# Mutating a minibinder against a TlpA family disulfide reductase

The target is a TlpA family protein disulfide reductase from a Bacteroidota bacterium.

Target sequence: MLKPTFLFLAFSLLFSSGCSILQPTKNIPLSERKIGLEVGNIAPNIDMEDPFGNNRQLKDLKGKMVLIDFWASWCGPCRTQNPLIVGAYKKYRNLPFKNGNGFEVFSVSLDDKKDRWVNAIESDGLTWPNHVSDLDGTSSYAKLLYEIKSLPASWLIDGDGVILKKDVDGHQLDRVLAKYEIR

Starting minibinder, 92 residues: QNLIVILEKEMGKMFLKDVQKIAEDGVKVTRDDGFESLEEIVAELGEFFFKDEFSLAKVPVESNGKNYLIFLFFKRKGDKAKLNRFQIQENQ

Here is the predicted structure of the unmutated complex.
């Protein structure tokens, strides 16, 4: 008999007292967001070389919507979805978003052989410039940094580097991007 | 106990600019684990991460009113871990 009464009083106090139950991460000012891998976090920077030996950093894409895409030439499911990522890139790369102007793909490869990596980029028509790898395969520091357990894996971030969604597969990518587009 | 000296020995000159920026402003470790300096953290973590070929530590640091997260990447060398790489990112 006492349990319903206590539950009602506790429930009333939570609603009426201006309790410390905050909005999750949705309304947190950028200055209060922590670096991490969850929705609402600031994504950790990635600083690695492209196929030409030039450094590319995720933070240099600030101001754009970015798909951080972990893949490899040997990953069958990654290769299968690549055409869908290409389609979304072509459609959205120059479009405005609620918190981003344009769309980029930042592709992080877990290949350990440069030729296989480059051949897969060409074969799959991955025409964006942001391709990076340390060519360390499953020992890649980017794999450790992003806690990659399996491929494919992805994060969609906004122009401030805030993670909007995890694991956006190629079939979902167009629909997800359309939600953030300015119309 | 010079953070720059430890990182220089392990990582090379490229990381010195990032460490020098933080070191110019002083370094205060904000962890709860009782370590007082980043040098002490690097040494202690190197003793604990010998199971995996690579390991990651995340160290929150405050310097001149700004907050940073330092990522320390260790590579196993025998039964010890050696600092292989680090990355510093400002928390807004």
């Amino acid at each position: 008999m006492l349990k319903p009464t206590f539950l009602f009083l506790a429930f009333s106090l939570l609603f009426s007292s201006g309790c410390s139950i905050l909005q999750p991460t949705k309304n947190i000012p950028l200055s209060e967001r922590k670096i991490g891998l969850e929705v609402g976090n600031i994504a950790p920077n990635i600083d690695m070389e492209d196929p030409f030996g030039n450094n590319r950093q995720l933070k240099d894409l600030k101001g754009k919507m970015v798909l951080i895409d972990f893949w490899a030439s040997w990953c069958g499911p990654c290769r299968t979805q690549n055409p869908l990522i290409v389609g979304a890139y072509k459609k959205y790369r120059n479009l405005p978003f609620k918190n981003g102007n344009g769309f980029e793909v930042f592709s992080v490869s877990l290949d350990d052989k440069k030729d296989r990596w480059v051949n897969a980029i060409e074969s799959d028509g991955l025409t964006w410039p942001n391709h990076v790898s340390d060519l360390d395969g499953t020992s890649s520091y980017a794999k450790l940094l992003y806690e990659i357990k399996s491929l494919p894996a992805s994060w969609l971030i906004d122009g401030d580097g805030v993670i909007l969604k995890k694991d956006v597969d190629g079939h979902q990518l167009d629909r997800v991007l359309a939600k953030y587009e300015i119309r | 106990q010079n953070l720059i000296v430890i990182l220089e020995k392990e990582m090379g000159k490229m990381f010195l600019k990032d460490v020098q920026k933080i070191a110019e402003d002083g370094v205060k470790v904000t962890r709860d684990d009782g370590f007082e300096s980043l040098e002490e953290i690097v040494a202690e973590l190197g003793e604990f991460f010998f199971k995996d070929e690579f390991s990651l530590a995340k160290v929150p640091v405050e310097s001149n009113g700004k907050n940073y997260l330092i990522f320390l990447f260790f590579k196993r060398k025998g039964d010890k871990a050696k600092l292989n790489r680090f990355q510093i990112q400002e928390n807004q």

All structures and effects on binding described here are computed predictions, and none has been measured.

## Trial 1: F54→N/F73→S/Q89→L

With F54→N/F73→S/Q89→L, predicted affinity falls sharply from that of the starting design, our parent. In the parent, F54 on strand 2 rests against target S139, and F73 on strand 3 covers target Y141 and L144. Q89 on strand 4 lies against the target's I35 and P44 and hydrogen-bonds to its backbone at A43 and N45. Serine offers little hydrophobic surface and leucine's side chain cannot hydrogen-bond, but the variant has no reliable pose in which to tell these losses apart.

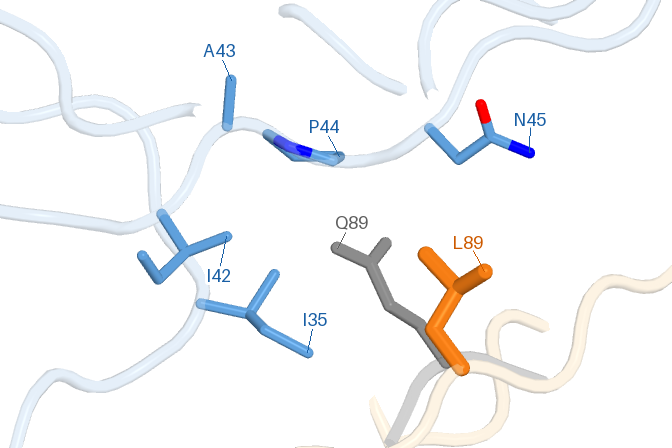
Q89→L laid onto the parent's pose near target I35, A43, P44 and N45, with the old side chain gray, the new one orange and target residues blue. In every panel, a dashed line is a polar contact in that particular model; the description keeps to bonds found in a majority of the models.

## Trial 2: F71→Y/Q87→S

F71→Y/Q87→S is predicted to be deleterious. On strand 3, F71 spans target I35, P44 and L145, whereas the tyrosine keeps only L145, perhaps because its hydroxyl suits this nonpolar patch poorly. On strand 4, Q87 packs against target N45 and hydrogen-bonds to its backbone; the shorter serine merely grazes target Y141. The binder shifts and gains contacts, including a salt bridge from K75 to target D136, but these evidently do not compensate.

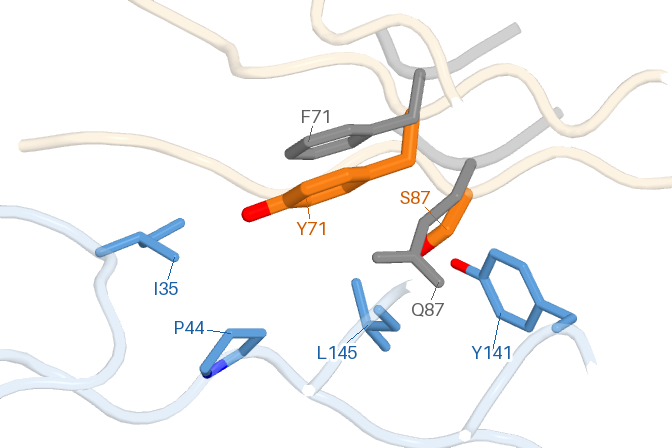
F71→Y/Q87→S with the old binder laid onto the new pose, beside target I35, P44, Y141 and L145.

## Trial 3: F71→L/R85→P/Q92→L

Computed binding goes down steeply with F71→L/R85→P/Q92→L, and no placement can be trusted. The parent's R85, on strand 4, lies along target Y141 and hydrogen-bonds to the backbone of target D47. Proline cannot do that job and tends to disrupt a strand. The variant also gives up the F71 ring and changes the terminal Q92, which rests on target L30 and S31, so several causes are possible.

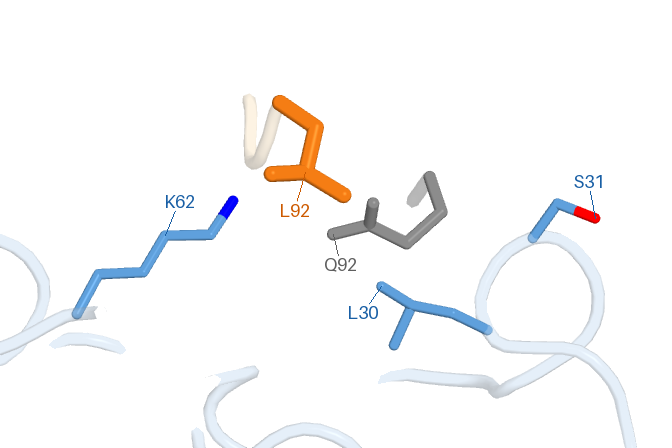
Q92→L laid onto the parent's pose, near target L30, S31 and K62.

## Trial 4: L56→F/F73→A/Q87→E

L56→F/F73→A/Q87→E is predicted to be strongly deleterious, leaving the binding mode uncertain. L56, on strand 2, normally sits against target L144 and L145, next to F73. Alanine strips the ring from that hydrophobic cluster, and a larger residue at 56 need not fill the same space. Glutamate keeps the shape of Q87 but cannot donate a hydrogen bond to the target's backbone.

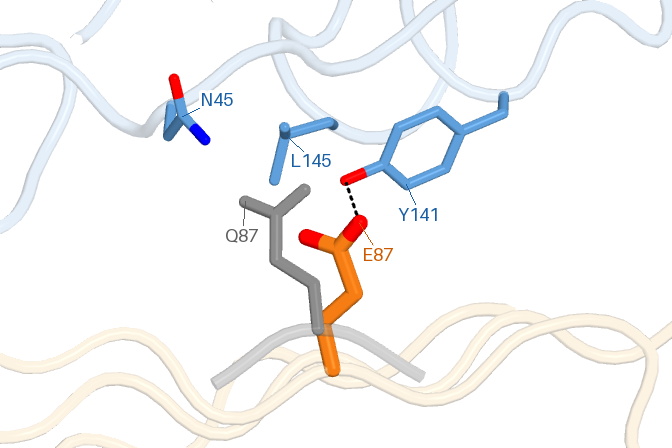
Q87→E with target N45, Y141 and L145.

## Trial 5: F73→P/R85→K

Predicted affinity decreases greatly with F73→P/R85→K, again without a dependable pose. Both parent residues contact target Y141. Proline removes an aromatic ring and probably distorts strand 3, while lysine keeps the charge of R85 but lacks its flat guanidinium group. With so disruptive a companion, we learn little about lysine itself.

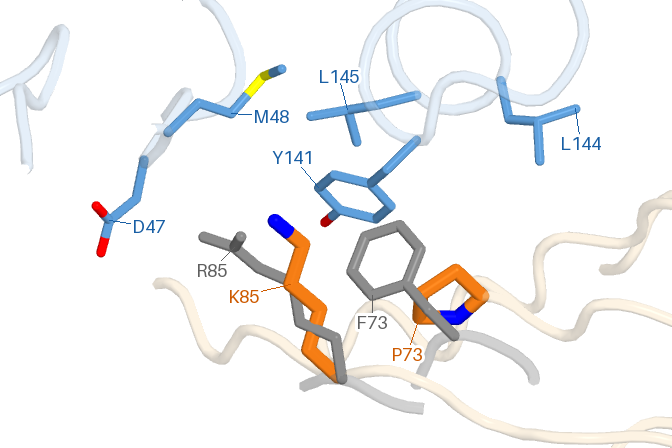
F73→P/R85→K near target D47, Y141, L144 and L145.

## Trial 6: L38→I/R85→S/Q87→L

L38→I/R85→S/Q87→L brings a large fall in predicted affinity, and the complex is no longer placed with confidence. L38, in helix 2, has no persistent contact with the target. The likelier explanation is on strand 4, where serine is probably too short to reach the backbone of target D47 and leucine has no polar group to offer target N45.

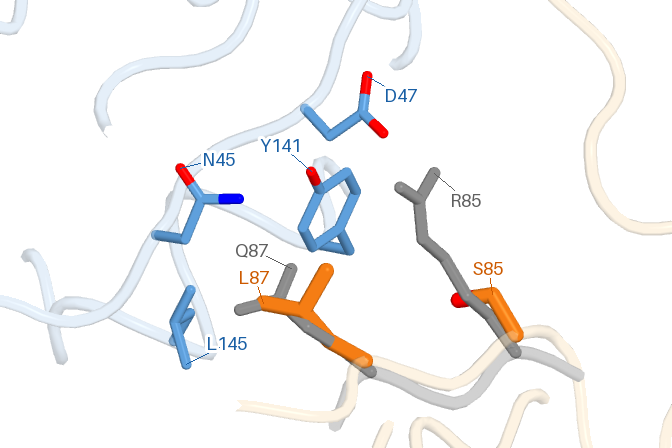
R85→S/Q87→L near target N45, D47, Y141 and L145.

## Trial 7: F49→H/D79→N

F49→H/D79→N is predicted to be neutral. Both positions lie in binder loops, and neither holds a steady contact with the target before or after mutation. The pose moves, but the added polarity at 49 and lost charge at 79 together bring no advantage, so the parent is retained.

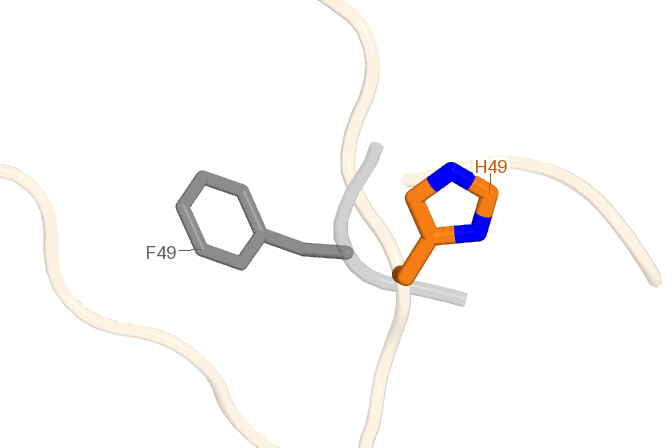
F49→H, with no target residue close enough to be drawn.

## Trial 8: L69→F/Q89→H

With L69→F/Q89→H, computed binding goes down a long way and no convincing pose emerges. L69, on strand 3, and Q89 both press on target I35, so two rings may crowd this spot. Histidine can hydrogen-bond, but its rigid ring may not reproduce the way glutamine meets the target backbone at A43 and N45.

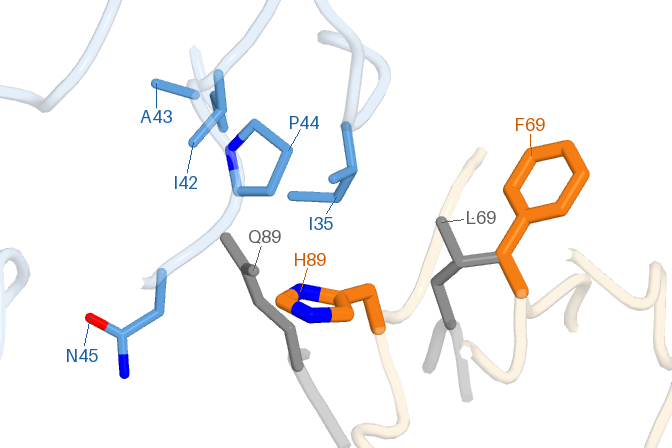
L69→F/Q89→H around target I35, I42, A43, P44 and N45.

## Trial 9: R85→E/Q89→E/Q92→Y

R85→E/Q89→E/Q92→Y is predicted to be severely deleterious, with no trustworthy complex to inspect. The glutamates remove side-chain hydrogen-bond donors from strand 4, and the one at 85 would put negative charge near target D47. Either could plausibly spoil the fit. The effect of a bulky tyrosine beside target L30 and S31 cannot be separated out.

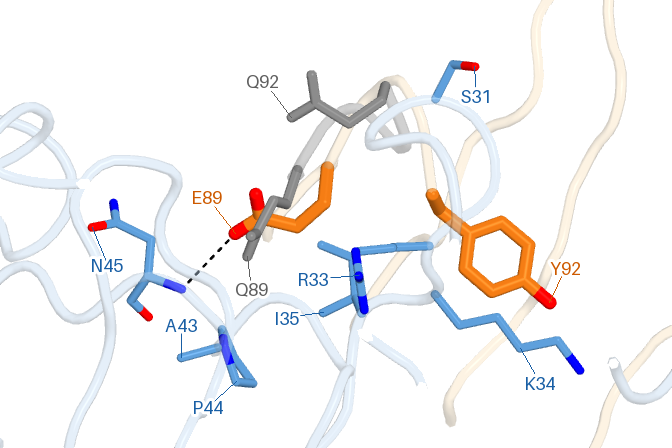
Q89→E/Q92→Y near target S31, I35, A43, P44 and N45.

## Trial 10: E53→R/Q89→N

Predicted affinity falls heavily with E53→R/Q89→N, and the pose becomes unreliable. E53 is a loop residue that only brushes target S139. Asparagine keeps the amide of Q89 but is one methylene shorter, which suggests that reach matters in meeting the target backbone. The charge reversal at 53 could also contribute.

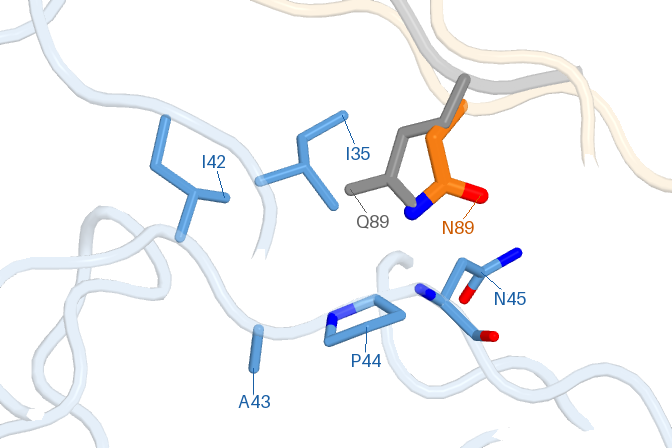
Q89→N with target I35, I42, A43, P44 and N45.

## Trial 11: L56→F/F73→Y/E90→F

For L56→F/F73→Y/E90→F, predicted affinity decreases. F56 keeps target L144 and L145 and adds Y141. Y73 keeps target Y141 and L144 and adds a hydrogen bond to the backbone of S139. Position 90, on strand 4, only skims target I35 with either side chain.

As the pose shifts, binder N91 trades its packing on target I35 for a hydrogen bond to the backbone of R33, and Q87 gains one to target Y141. These mostly favorable-looking changes do not explain the decline.

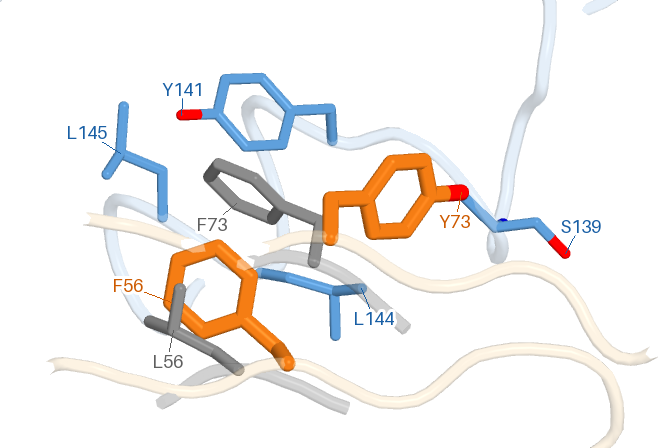
L56→F/F73→Y against target S139, Y141, L144 and L145.

## Trial 12: R85→H/Q89→E/N91→V

R85→H/Q89→E/N91→V sends computed binding far down and leaves no credible pose. Histidine lacks the reach that takes R85 to the backbone of target D47, and glutamate again removes the amide of Q89. Valine might suit target I35, which the loop residue N91 contacts, but any such benefit is hidden here.

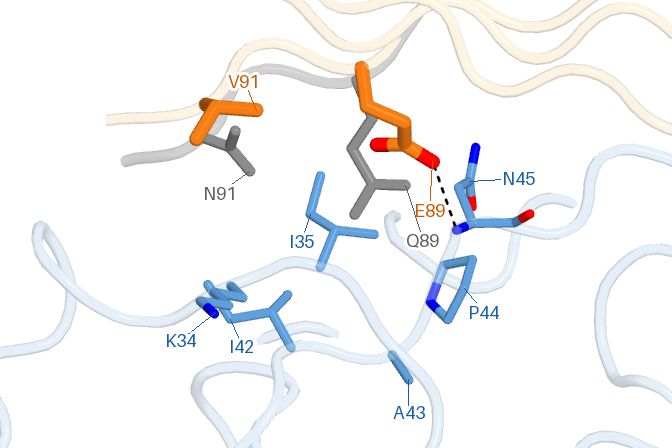
Q89→E/N91→V near target K34, I35, A43, P44 and N45.

## Trial 13: E24→D/F54→N

E24→D/F54→N is predicted to be beneficial. Loop residue 24, previously without a steady contact, now grazes target L144. N54 gives up the ring's packing on target S139 and only lightly touches S139 and L144. The binder resettles, and K75 forms a salt bridge with target D136.

A small polar residue may suit this edge of the interface, though neither mutation is tested alone. The phenylalanine is evidently dispensable here, which points to F73→S or Q89→L as the main problem in trial 1. Both mutations are carried into the new parent.

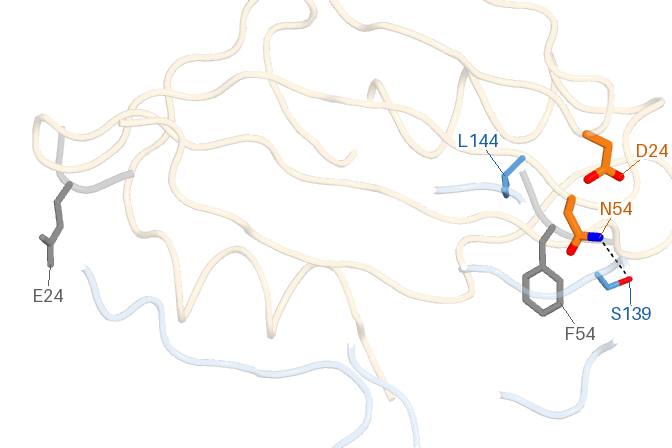
E24→D/F54→N with the old binder laid onto the new pose, beside target S139 and L144.

## Trial 14: R31→F/G34→L

Against this parent, R31→F/G34→L lowers predicted affinity. Both mutations add hydrophobic bulk to helix 2, yet neither position makes a lasting contact with the target, before or after. In the shifted pose, binder E44 meets target L7 and Q89 packs against target N45. The contacts offer no clear reason for the loss, and the pair is set aside.

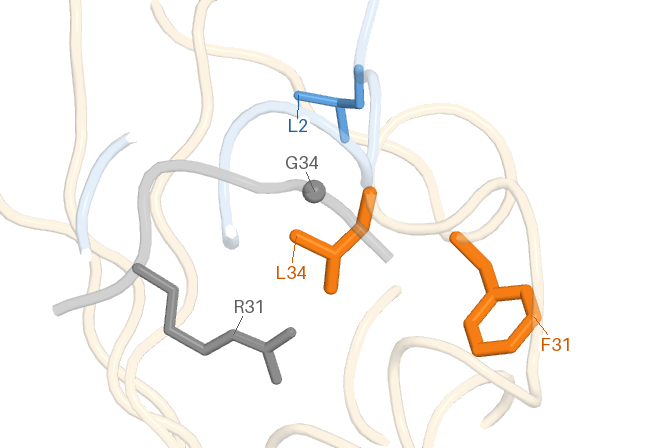
R31→F/G34→L with the old binder laid onto the new pose, near target L2.

## Trial 15: D18→E/R31→F/G34→L

With D18→E/R31→F/G34→L, predicted affinity rises. E18, in helix 1, and F31 make no steady target contact, and L34 just reaches target L7. The pose adjusts so that binder I41 packs against target F11 and F73 gains contact with target L144, while the salt bridge from K75 to target D136 is lost.

Only D18→E distinguishes this variant from trial 14, so it makes the difference in this background. Its effect is presumably indirect, perhaps because glutamate favors a helix more than aspartate does. All three mutations pass into the parent.

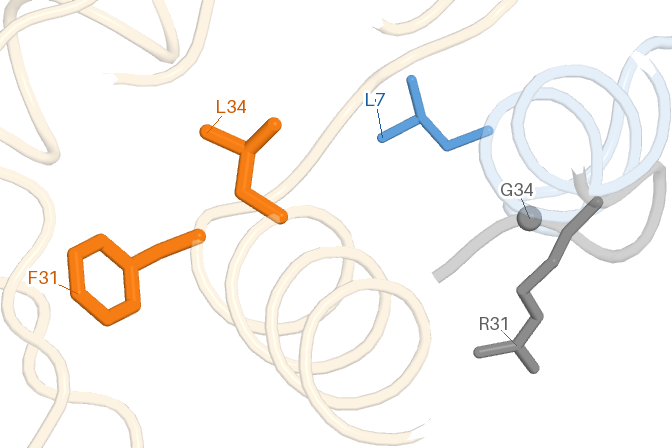
R31→F/G34→L with the old binder laid onto the new pose, near target L7.

## Trial 16: V27→Y/I70→V/Q87→Y

V27→Y/I70→V/Q87→Y is predicted to be highly deleterious, and no well-defined pose remains. V27, in a loop, and I70, on strand 3, make no sustained target contacts, though changing them could disturb the binder's fold. The more direct suspect is Q87→Y, which puts a bulky ring where an amide meets the backbone of target N45.

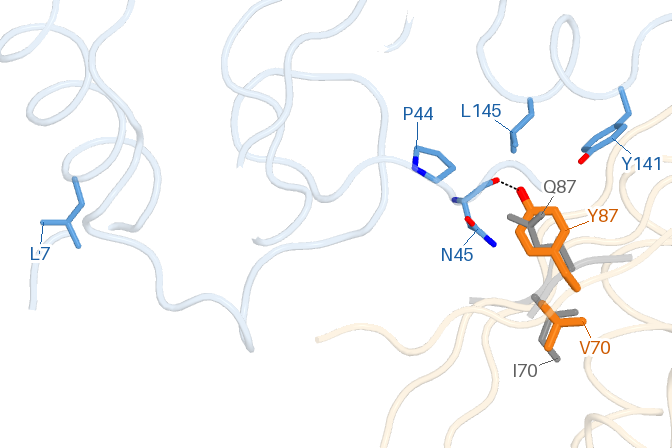
I70→V/Q87→Y with target L7, P44, N45, Y141 and L145.

## Trial 17: P60→V/F73→Y/N91→F

Computed binding goes down with P60→V/F73→Y/N91→F. On strand 2, position 60 exchanges glancing contacts with target A10 and L14 for equally light ones with F8 and S12. F91 rests on target I35, as asparagine did. Y73 again hydrogen-bonds to the backbone of target S139, but loses target L145.

The shifted pose restores the salt bridge from K75 to target D136 and adds a hydrogen bond from Q87 to target Y141. It costs R85 its hydrogen bond to Y141 and I41 its contact with target F11. Those losses may outweigh the gains, and the parent stands.

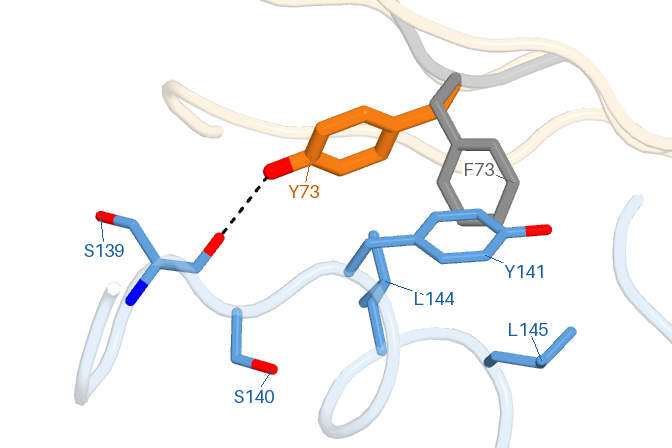
F73→Y among target S139, S140, Y141, L144 and L145.

## The final design

The best design comes from trial 15 and carries D18→E/E24→D/R31→F/G34→L/F54→N. Its predicted affinity is far above that of the start, and its interface is modelled with confidence.

Final sequence: QNLIVILEKEMGKMFLKEVQKIADDGVKVTFDDLFESLEEIVAELGEFFFKDENSLAKVPVESNGKNYLIFLFFKRKGDKAKLNRFQIQENQ

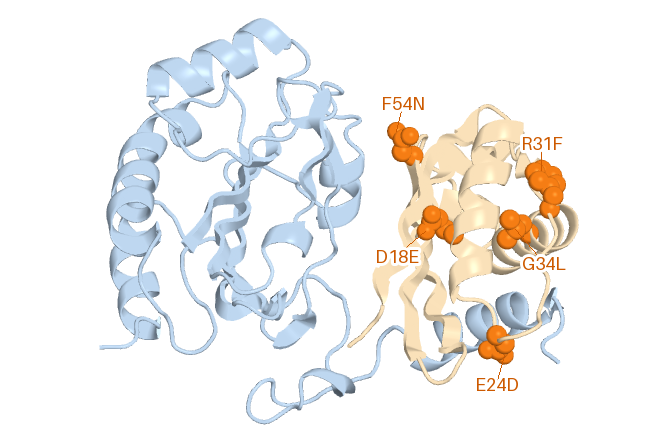
The whole final complex, with the target pale blue, the binder pale orange and side chains that differ from the start as orange spheres.

## What this target wants from a binder

The predictions favor a sheet face with hydrophobic and polar parts. Binder L56, L69, F71 and F73 cover target I35, P44, Y141, L144 and L145, with K58 pairing with target E147 alongside. Leucine at 56 and 69 and phenylalanine at 71 and 73 remain the preferred choices.

Strand 4 appears to need long side chains that donate hydrogen bonds: R85 to target Y141 and the backbone of D47, Q87 to the backbone of N45, and Q89 to that of A43 and N45. Beyond them, binder N91 and Q92 rest on target I35, L30 and S31.

The final model also engages the target's hydrophobic N-terminal helix. Binder I41 and V59 meet target F11, V61 meets F6 and A10, E40 meets F8, and E44 and L45 meet F15. Nonpolar surface seems to suit this patch, although these binder positions are never varied.

The predictions argue against prolines in the contacting strands, small residues at 73, extra hydroxyls at 71 or 73, and shorter, acidic or hydrophobic replacements at 85, 87 and 89. Every variant that alters 71, 73, 85, 87 or 89 has lower computed binding, though always with other mutations present. The predicted gains come from the margins of the interface and beyond, with its central residues left intact.